Antibody Fv variants against Acinetobacter baylyi ClpS

The target is the ATP-dependent Clp protease adapter protein ClpS from Acinetobacter baylyi.

Target sequence: MGDSQSDEPEGDIAVQTAPPELKRPPLYAVVLLNDDYTPMDFVIEILQQYFALNLDQATQVMLTVHYEGKGVAGVYPRDIAETKANQVNNYARSQGHPLLCQIEPKD

Starting Fv, numbered sequentially along each chain: VH: QVQLVQSGAEVKKPGASVKVSCKGSGYTFTASLIHWVRQAPGQRLEWIGEILPVGSFTKYNQKFKGRVTLTVDISASTAYMELSSLRSEDTAVYYCARIGFGNRSTIWGQGTLVTVSS VL: DVVMTQSPLSLPVTPGEPASISCRSSQSLLRSNGNSNLNWYLQKPGQSPQLLIYGASKRGSGVPDRFSGSGSGTDFTLKISRVEAEDVGVYYCMQDSLLSSTFGQGTKVEIK

Modelled complex:
Amino acid sequence: MGDSQSDEPEGDIAVQTAPPELKRPPLYAVVLLNDDYTPMDFVIEILQQYFALNLDQATQVMLTVHYEGKGVAGVYPRDIAETKANQVNNYARSQGHPLLCQIEPKD
Amino acid sequence: QVQLVQSGAEVKKPGASVKVSCKGSGYTFTASLIHWVRQAPGQRLEWIGEILPVGSFTKYNQKFKGRVTLTVDISASTAYMELSSLRSEDTAVYYCARIGFGNRSTIWGQGTLVTVSS
Amino acid sequence: DVVMTQSPLSLPVTPGEPASISCRSSQSLLRSNGNSNLNWYLQKPGQSPQLLIYGASKRGSGVPDRFSGSGSGTDFTLKISRVEAEDVGVYYCMQDSLLSSTFGQGTKVEIK
């Protein structure tokens, strides 16, 4: 039978049939984009609050956004990355800041 | 309204130290970077370093490493630049500049003349 | 280190005429967002520098629209479409990066 309902045997046919790559969720980078208006301490606050970065880490990401135009805040499976980007954007707008957070495929 | 006000001119002997202050007003002191820049007579502008008032992040021009120290007092909204082991070639006007996110909001202090002579 | 080279170093002008200043970087200033970290400052006689242009082409707050910047990567230009007497002074380009900041030599603009 192909145990279509059960894992194939050790059968599992399958020594090669379920390569881990096919089972891993793709990862997405959550990125912050530079703008000309958002206060630097607010960017640092965002990075600490939503991405659990310590002050030194948050500062380095903020400076990368400032000098390079874009910085990675964290890497997550897609659903989590989307949730964090939405939370950051909603909070920034509620505080009157144009800070933009987006996701990108990691690879 | 946004201002950086620096301490007054100083005359120093070689080997001494100088500490220049830069008081910010009209903005949130922690929202931006402070750069320090100098200009010797008839010379170009020369970058000394920068400090982020939030935390202790500093970055220095390697030319001055070991002789320059940048600090802030957040409660006083004031940045400081201290330059030690002064030489005659350190005679210059020293400026602080506030740099906002993305560089749009750049404001300069009035400058502080430091004269090093025997 | 990044070297910034300006041309010309001295630029006599007649009020009402256009002026153009060149700045070249020894390394590309192009960033991942497509912008270049190149600023232009004016230092009027006896004054502190003031921002004219940031990001190669964006005017700073309150800067008249007769000032424009262009260029990307290594080659940049500041243009003044119609020079006014108040525009005299020394113009500096500056690269501003995570590692360092570097000024050009300056271009002295004066009325001839």

All structures and binding effects described here are computed predictions, not experimental measurements.

The first mutant changes heavy-chain Thr30 to Asn, Gly100 to Asn and Phe101 to Lys, and light-chain Asp96 to Lys. Phe101, in CDR-H3, fills a pocket lined by target Asn34, Asp35, Thr38, Met40, Val43, Met62, Val65 and His66. Thr30 hydrogen-bonds to target Asp41, Gly100 skirts the pocket, and Asp96 rests against target Tyr67. The mutant is predicted to bind far more weakly than the start. Lys101 bonds to target Asn34 but loses Val43, Met62 and Val65, and heavy-chain Ala31 loses its backbone bond to target Met40. A charge probably suits this hydrophobic lining poorly, though the other replacements may contribute.

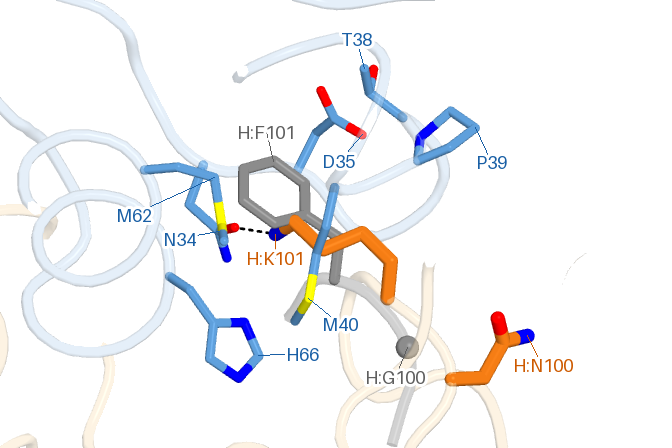
Heavy-chain Phe101 to Lys and Gly100 to Asn near target Asn34, Thr38 and Met40, with old side chains gray, new ones orange and target residues blue. In every panel, a dashed line is a polar contact in that particular model; a bond that most other predictions lack is treated as absent in the text.

The next mutant pairs heavy-chain Val54 to Leu in CDR-H2 with light-chain Ser97 to Thr in CDR-L3. Val54 only grazes target Asp41, Ile44 and Leu55, as Ser97 does target Tyr67. The pair is predicted to be harmless, and the start is retained. Leu54 settles against target Asp41 and Ile44, but small losses elsewhere may offset the added packing.

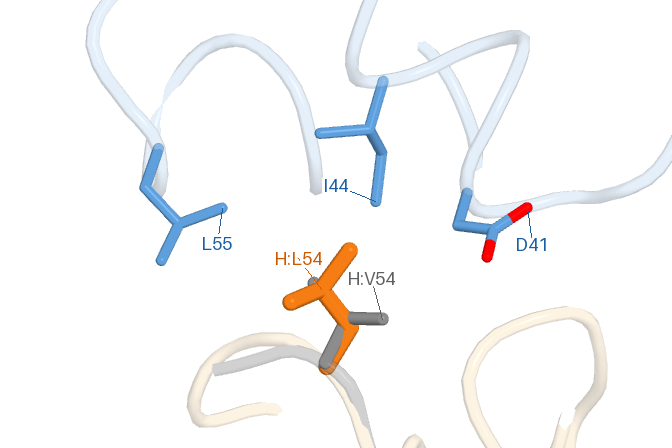
Heavy-chain Val54 to Leu beside target Asp41, Ile44 and Leu55.

Light-chain Ser97 to Thr is then combined with heavy-chain Leu52 to Phe, at a CDR-H2 position touching target Met62. Predicted binding is about the same, and neither is kept. The ring extends to target Met40 and Ile44, so this hydrophobic patch seems to have room for it, without evident benefit.

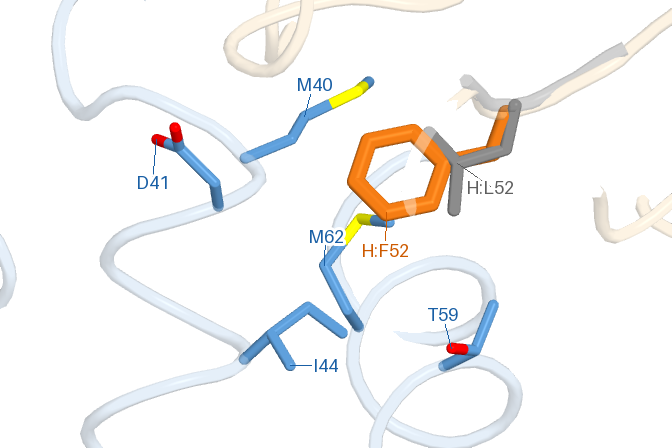
Heavy-chain Leu52 to Phe beside target Met40, Ile44 and Met62.

Another mutant joins light-chain Ser97 to Thr with heavy-chain Gly55 to Ser, where the CDR-H2 glycine scarcely reaches target Leu55. This is predicted to strengthen binding and becomes the best design so far. Ser55 lies against target Leu55 and hydrogen-bonds to target Thr59, while Thr97 stays peripheral. The serine's new bond is a plausible cause, since Thr97 also appears in two neutral mutants, but neither replacement is tested alone.

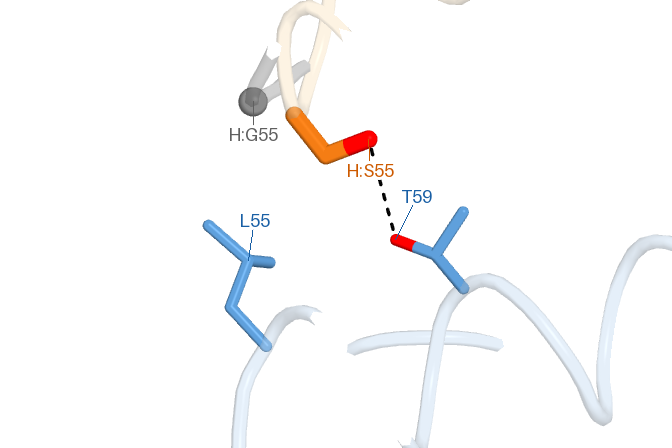
Heavy-chain Gly55 to Ser beside target Leu55 and Thr59.

On that background come heavy-chain Ala31 to Trp and Phe101 to Ala, with light-chain Asp96 to Tyr and Leu98 to Ile. Ala31 meets target Pro39 and Met40, Phe101 fills the pocket, and both light-chain residues touch target Tyr67, with Leu98 also covering target Leu63, Thr64 and Glu68. The set is computed to be highly unfavorable and is dropped. The pose shifts, Ala101 leaves the pocket empty, Trp31 lacks the backbone bond to target Met40, and Ile98 retains only target Tyr67. Lost burial and added bulk at the rim may both matter.

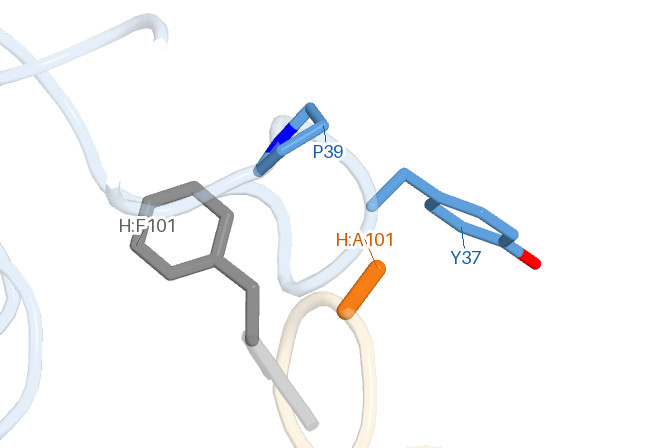
Heavy-chain Phe101 to Ala near target Tyr37 and Pro39, with the old binder superposed on the new pose.

Heavy-chain Ala31 to Ser, beside target Pro39 and Met40, is tried with light-chain Ser32 to Leu, at a CDR-L1 position with no consistent contact in this design. The effect is computed to be neutral, so both are set aside. Ser31 preserves the alanine's contacts, and Leu32 touches target Glu68 and bonds to it through its backbone. The contacts do not explain the lack of gain.

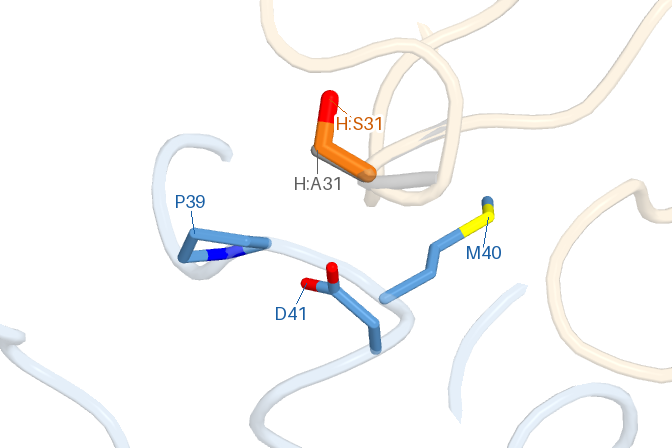
Heavy-chain Ala31 to Ser beside target Pro39, Met40 and Asp41.

Heavy-chain Leu52 to Phe and Val54 to Leu now come together. In the best design so far, Leu52 contacts target Met40, Thr59 and Met62, and Val54 contacts target Asp41. The combination is predicted to leave binding unchanged and is not adopted. Both larger side chains reach target Ile44, suggesting that covering it adds little.

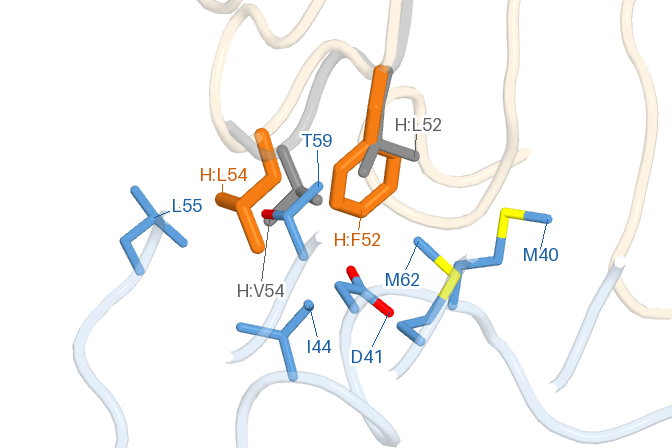
Heavy-chain Leu52 to Phe and Val54 to Leu near target Met40, Asp41, Ile44 and Leu55.

The following mutant changes heavy-chain Phe101 to Leu in the pocket, and light-chain Leu98 to Asn over target Leu63, Thr64, Tyr67 and Glu68. It is predicted to bind more weakly and is discarded. Leu101 keeps target Thr38, Met40 and His66, while Asn98 keeps only target Tyr67. A polar residue at light-chain 98 probably gives up useful packing along the target helix, but its effect cannot be separated from the pocket change.

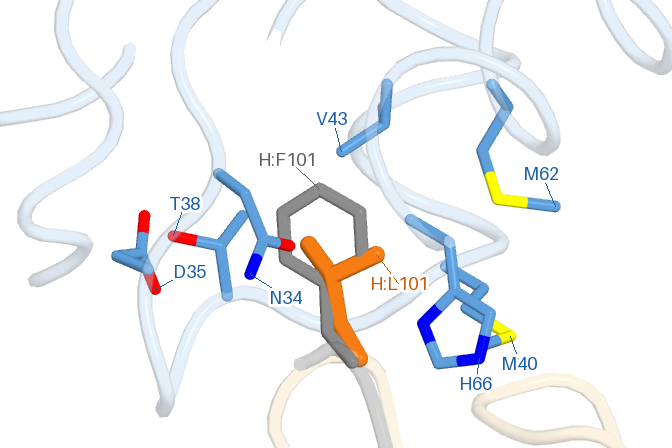
Heavy-chain Phe101 to Leu among target Thr38, Met40, Val43, Met62 and His66.

Heavy-chain Ala31 to Ser returns with heavy-chain Ser105 to His. Ala31 adjoins target Pro39 and Met40, whereas Ser105, in CDR-H3, has no lasting partner. The pair is predicted to be slightly helpful, and both are carried forward. His105 bonds to the backbone of target Asp36 and leans on target Tyr37, while Ser31 behaves like alanine. The longer reach to this target loop may explain the small gain, though the histidine is not tested alone.

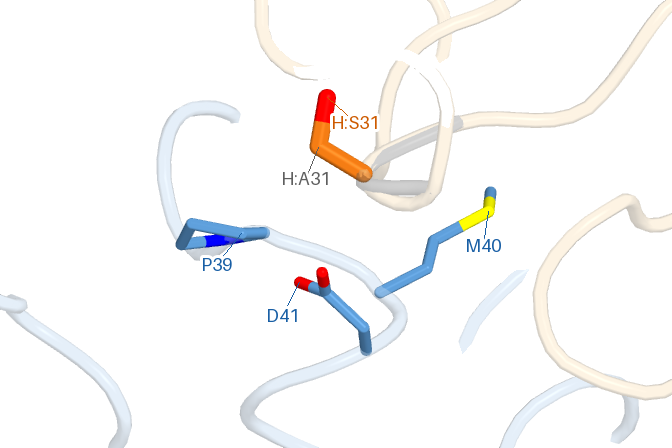
Heavy-chain Ala31 to Ser near target Pro39, Met40 and Asp41.

Next, heavy-chain Leu52 to Phe and Arg104 to Lys accompany light-chain Ser32 to Leu and Asn33 to Asp. Leu52 touches target Met40 and Met62, and Arg104 touches target Asp36 and Tyr37. Ser32 here bonds to the backbone of target Glu68, and Asn33 meets target Gly69. This mutant is predicted to bind slightly more tightly and becomes the best design so far. Phe52 adds target Ile44, Lys104 keeps a hydrogen bond to target Tyr37, and both light-chain residues form backbone bonds with target Glu68. Since Phe52 and Leu32 appear earlier in neutral mutants, the gain may come from the other replacements or from small effects adding up.

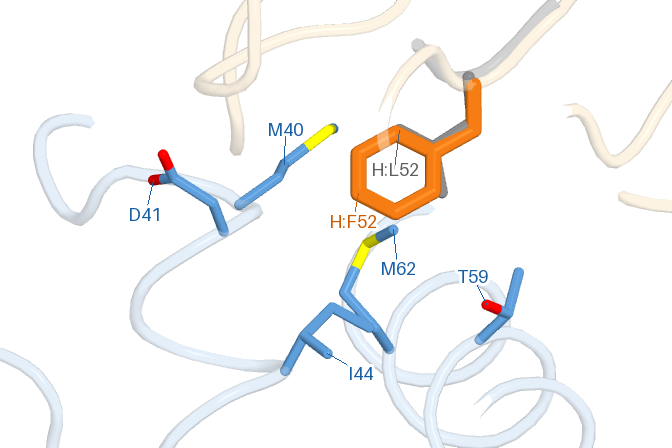
Heavy-chain Leu52 to Phe near target Met40, Ile44 and Met62.

A mutant confined to the heavy chain changes Phe57 to Ser, Gly100 to Ala, Phe101 to Trp and Lys104 to Glu. Phe57 covers target Thr59, Gln60 and Leu63, Gly100 borders the pocket holding Phe101, and Lys104 meets target Asp36 and Tyr37. Together they are predicted to be harmless, but are not kept. Trp101 retains the pocket contacts and adds hydrogen bonds to target Asn34 and Asp35. Ser57 loses most of its packing, and Glu104 puts a negative charge beside target Asp36. Gains and losses may cancel.

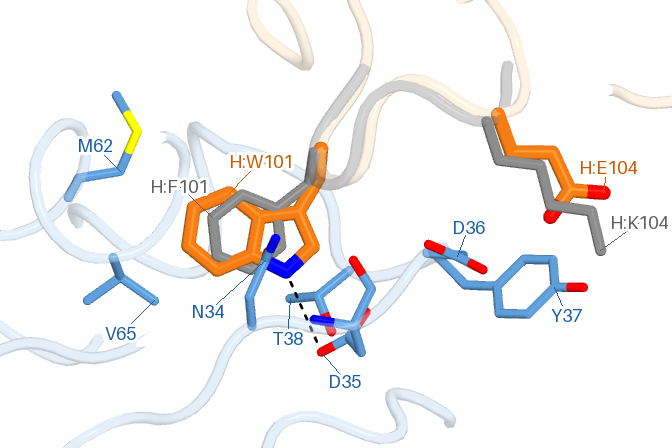
Heavy-chain Phe101 to Trp and Lys104 to Glu near target Asn34, Asp35, Asp36 and Tyr37.

Heavy-chain Ser32 to Tyr and Phe57 to Gln follow. Ser32 only brushes target Met40, while Phe57 spans target Thr59, Gln60 and Leu63. Computed binding hardly moves, and the design stays as it is. Tyr32 remains marginal, and Gln57 touches target Thr59 and hydrogen-bonds to target Gln60. A polar contact can apparently stand in for the ring on this partly polar surface.

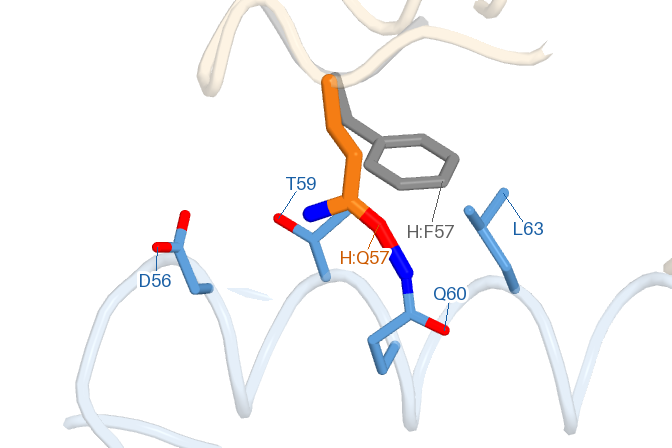
Heavy-chain Phe57 to Gln beside target Thr59, Gln60 and Leu63.

Heavy-chain Ile99 to Leu is paired with light-chain Tyr54 to Lys. Ile99 lies at the fringe of target Met40 and His66, and the framework Tyr54 hydrogen-bonds to target Asp36. The pair is computed to be neutral and is left out. Leu99 makes no stable contact, while Lys54 forms a salt bridge with target Asp36, probably an even trade for the hydrogen bond.

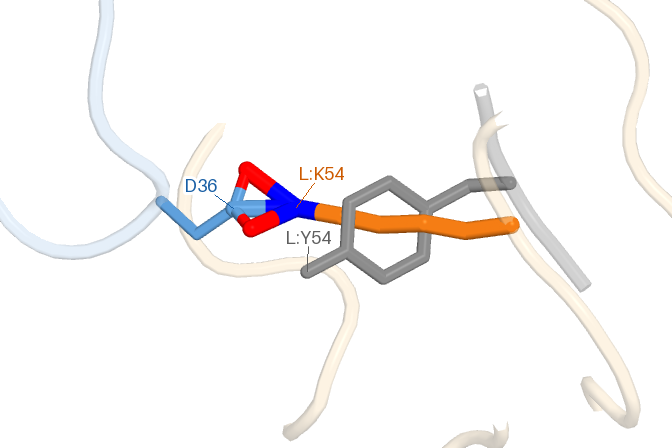
Light-chain Tyr54 to Lys beside target Asp36.

The next replacements are heavy-chain Ser31 to Met, Phe52 to Val and Phe101 to Tyr, with light-chain Thr97 to Ile. Ser31 adjoins target Pro39 and Met40, Phe52 covers target Met40, Ile44 and Met62, Phe101 occupies the pocket, and Thr97 grazes target Tyr67. They are predicted to be very harmful and are rejected. The complex cannot be modelled reliably, so contacts offer no explanation. A poorly accommodated tyrosine hydroxyl or crowding at heavy-chain 31 is only a possibility.

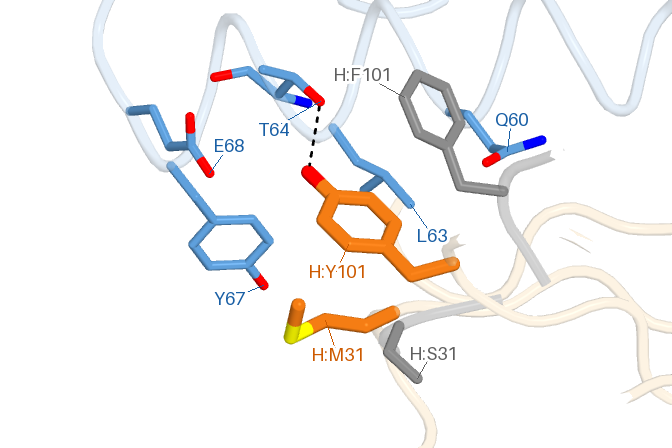
Heavy-chain Phe101 to Tyr and Ser31 to Met, with target Gln60, Leu63 and Tyr67 and the old binder superposed on the new pose.

Another mutant carries heavy-chain Ser55 to Asn, Phe101 to Ile and His105 to Leu, plus light-chain Asp96 to Trp. The old residues engage, respectively, target Leu55 and Thr59, the pocket, target Asp36 and Tyr37, and target Tyr67. The set is predicted to weaken binding greatly and is dropped. Asn55 keeps the bond to target Thr59 and Trp96 adds target His66, but Ile101 sits outside the pocket and Leu105 loses the target loop. The loss of these CDR-H3 contacts is the likeliest cause.

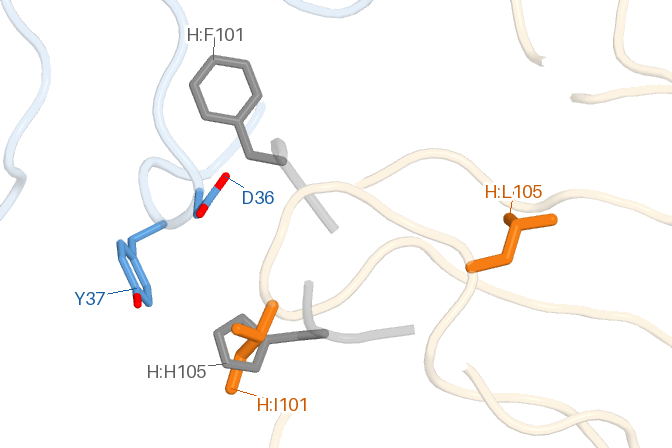
Heavy-chain Phe101 to Ile and His105 to Leu near target Asp36 and Tyr37, with the old binder superposed on the new pose.

Heavy-chain Phe101 to Leu is tried again in the pocket, now with light-chain Leu32 to Arg, where the leucine touches target Glu68 and Lys70. The mutant is predicted to bind about as tightly as the best design so far, which is retained. Leu101 contacts target Asp35, Thr38, Met40 and His66, and Arg32 keeps the backbone bonds despite the like charge of target Lys70. Leucine thus seems tolerable in the pocket, which points to light-chain Asn98 in the earlier loss, although the backgrounds differ.

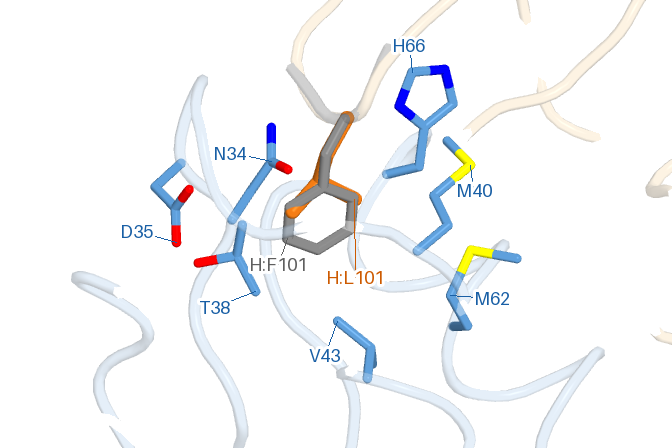
Heavy-chain Phe101 to Leu among target Asp35, Thr38, Met40 and His66.

Heavy-chain Leu33 to Gln comes with light-chain Arg31 to Thr. Leu33, in CDR-H1, bridges target Met40 and Leu63, and Arg31 lies along target Tyr67 and Glu68. The change is computed to be unfavorable and is not kept. Gln33 bonds to target Tyr67 but loses target Leu63, and Thr31 touches only target Glu68. Either reduced hydrophobic packing or the missing positive charge near that glutamate could be responsible.

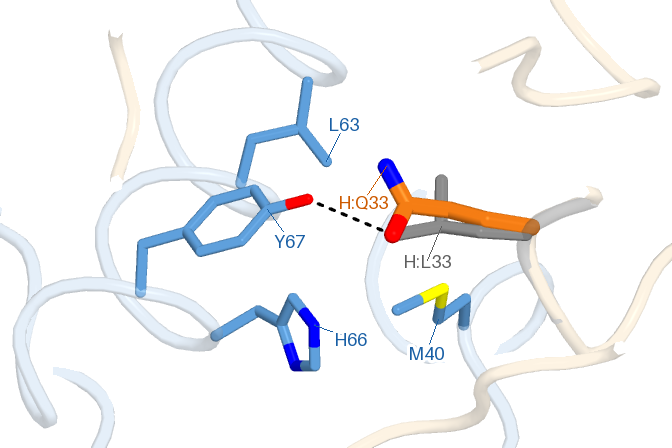
Heavy-chain Leu33 to Gln beside target Met40, Leu63 and Tyr67.

Heavy-chain Gly100 to Ala and Asn103 to Gly alter CDR-H3 residues that only skim target His66 and, for Gly100, target Met40. They are predicted to be harmless and are not adopted. Both new residues remain at the margin, which probably explains the indifference.

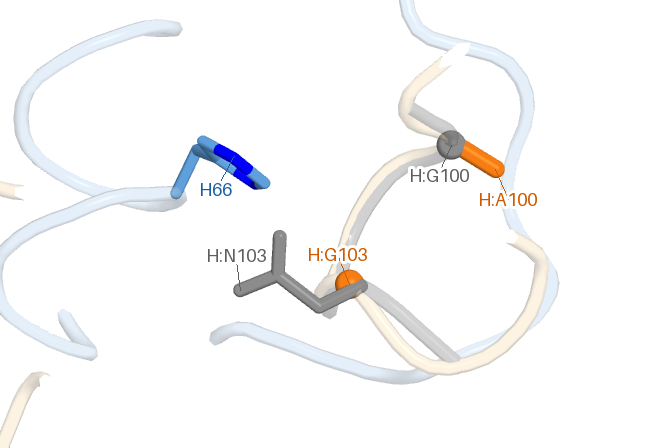
Heavy-chain Gly100 to Ala and Asn103 to Gly near target His66.

The best design overall carries heavy-chain Ser31, Phe52, Ser55, Lys104 and His105, with light-chain Leu32, Asp33 and Thr97. It has a confidently modelled interface and is predicted to bind far more tightly than the start.

Final sequence: VH: QVQLVQSGAEVKKPGASVKVSCKGSGYTFTSSLIHWVRQAPGQRLEWIGEIFPVSSFTKYNQKFKGRVTLTVDISASTAYMELSSLRSEDTAVYYCARIGFGNKHTIWGQGTLVTVSS VL: DVVMTQSPLSLPVTPGEPASISCRSSQSLLRLDGNSNLNWYLQKPGQSPQLLIYGASKRGSGVPDRFSGSGSGTDFTLKISRVEAEDVGVYYCMQDTLLSSTFGQGTKVEIK

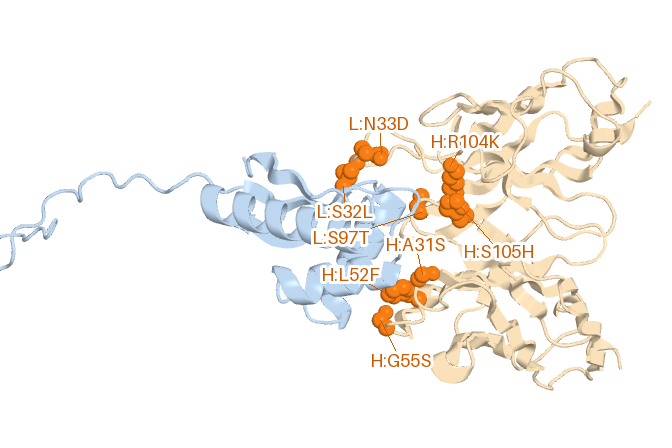
The whole final complex, with the target pale blue, the binder pale orange and side chains that differ from the start as orange spheres.

The predictions favor a binder built around a sizeable hydrophobic side chain at heavy-chain 101, in the pocket lined by target Met40, Val43, Met62, Val65 and His66. Phe serves well, and Trp and Leu can be tolerated. Lys, Ala, Ile and Tyr appear only in mutants with large predicted losses, so they are best avoided, though each comes with other replacements.

Around the pocket, the predictions favor a small residue at heavy-chain 31 that preserves the backbone bond to target Met40, leucines at heavy-chain 33 and light-chain 98 against target Leu63, and light-chain Arg31 beside target Glu68. Bulk at heavy-chain 31 and polar substitutes for those leucines accompany weaker predicted binding, as does every change to light-chain Asp96, always alongside a pocket change. The computed gains coincide with new hydrogen bonds at the rim: heavy-chain Ser55 to target Thr59, heavy-chain His105 to the backbone of target Asp36, and the CDR-L1 backbone to target Glu68. Heavy-chain 57 and light-chain 54 accept alternative polar contacts, while extra hydrophobic bulk at heavy-chain 52 and 54 is predicted to do little by itself.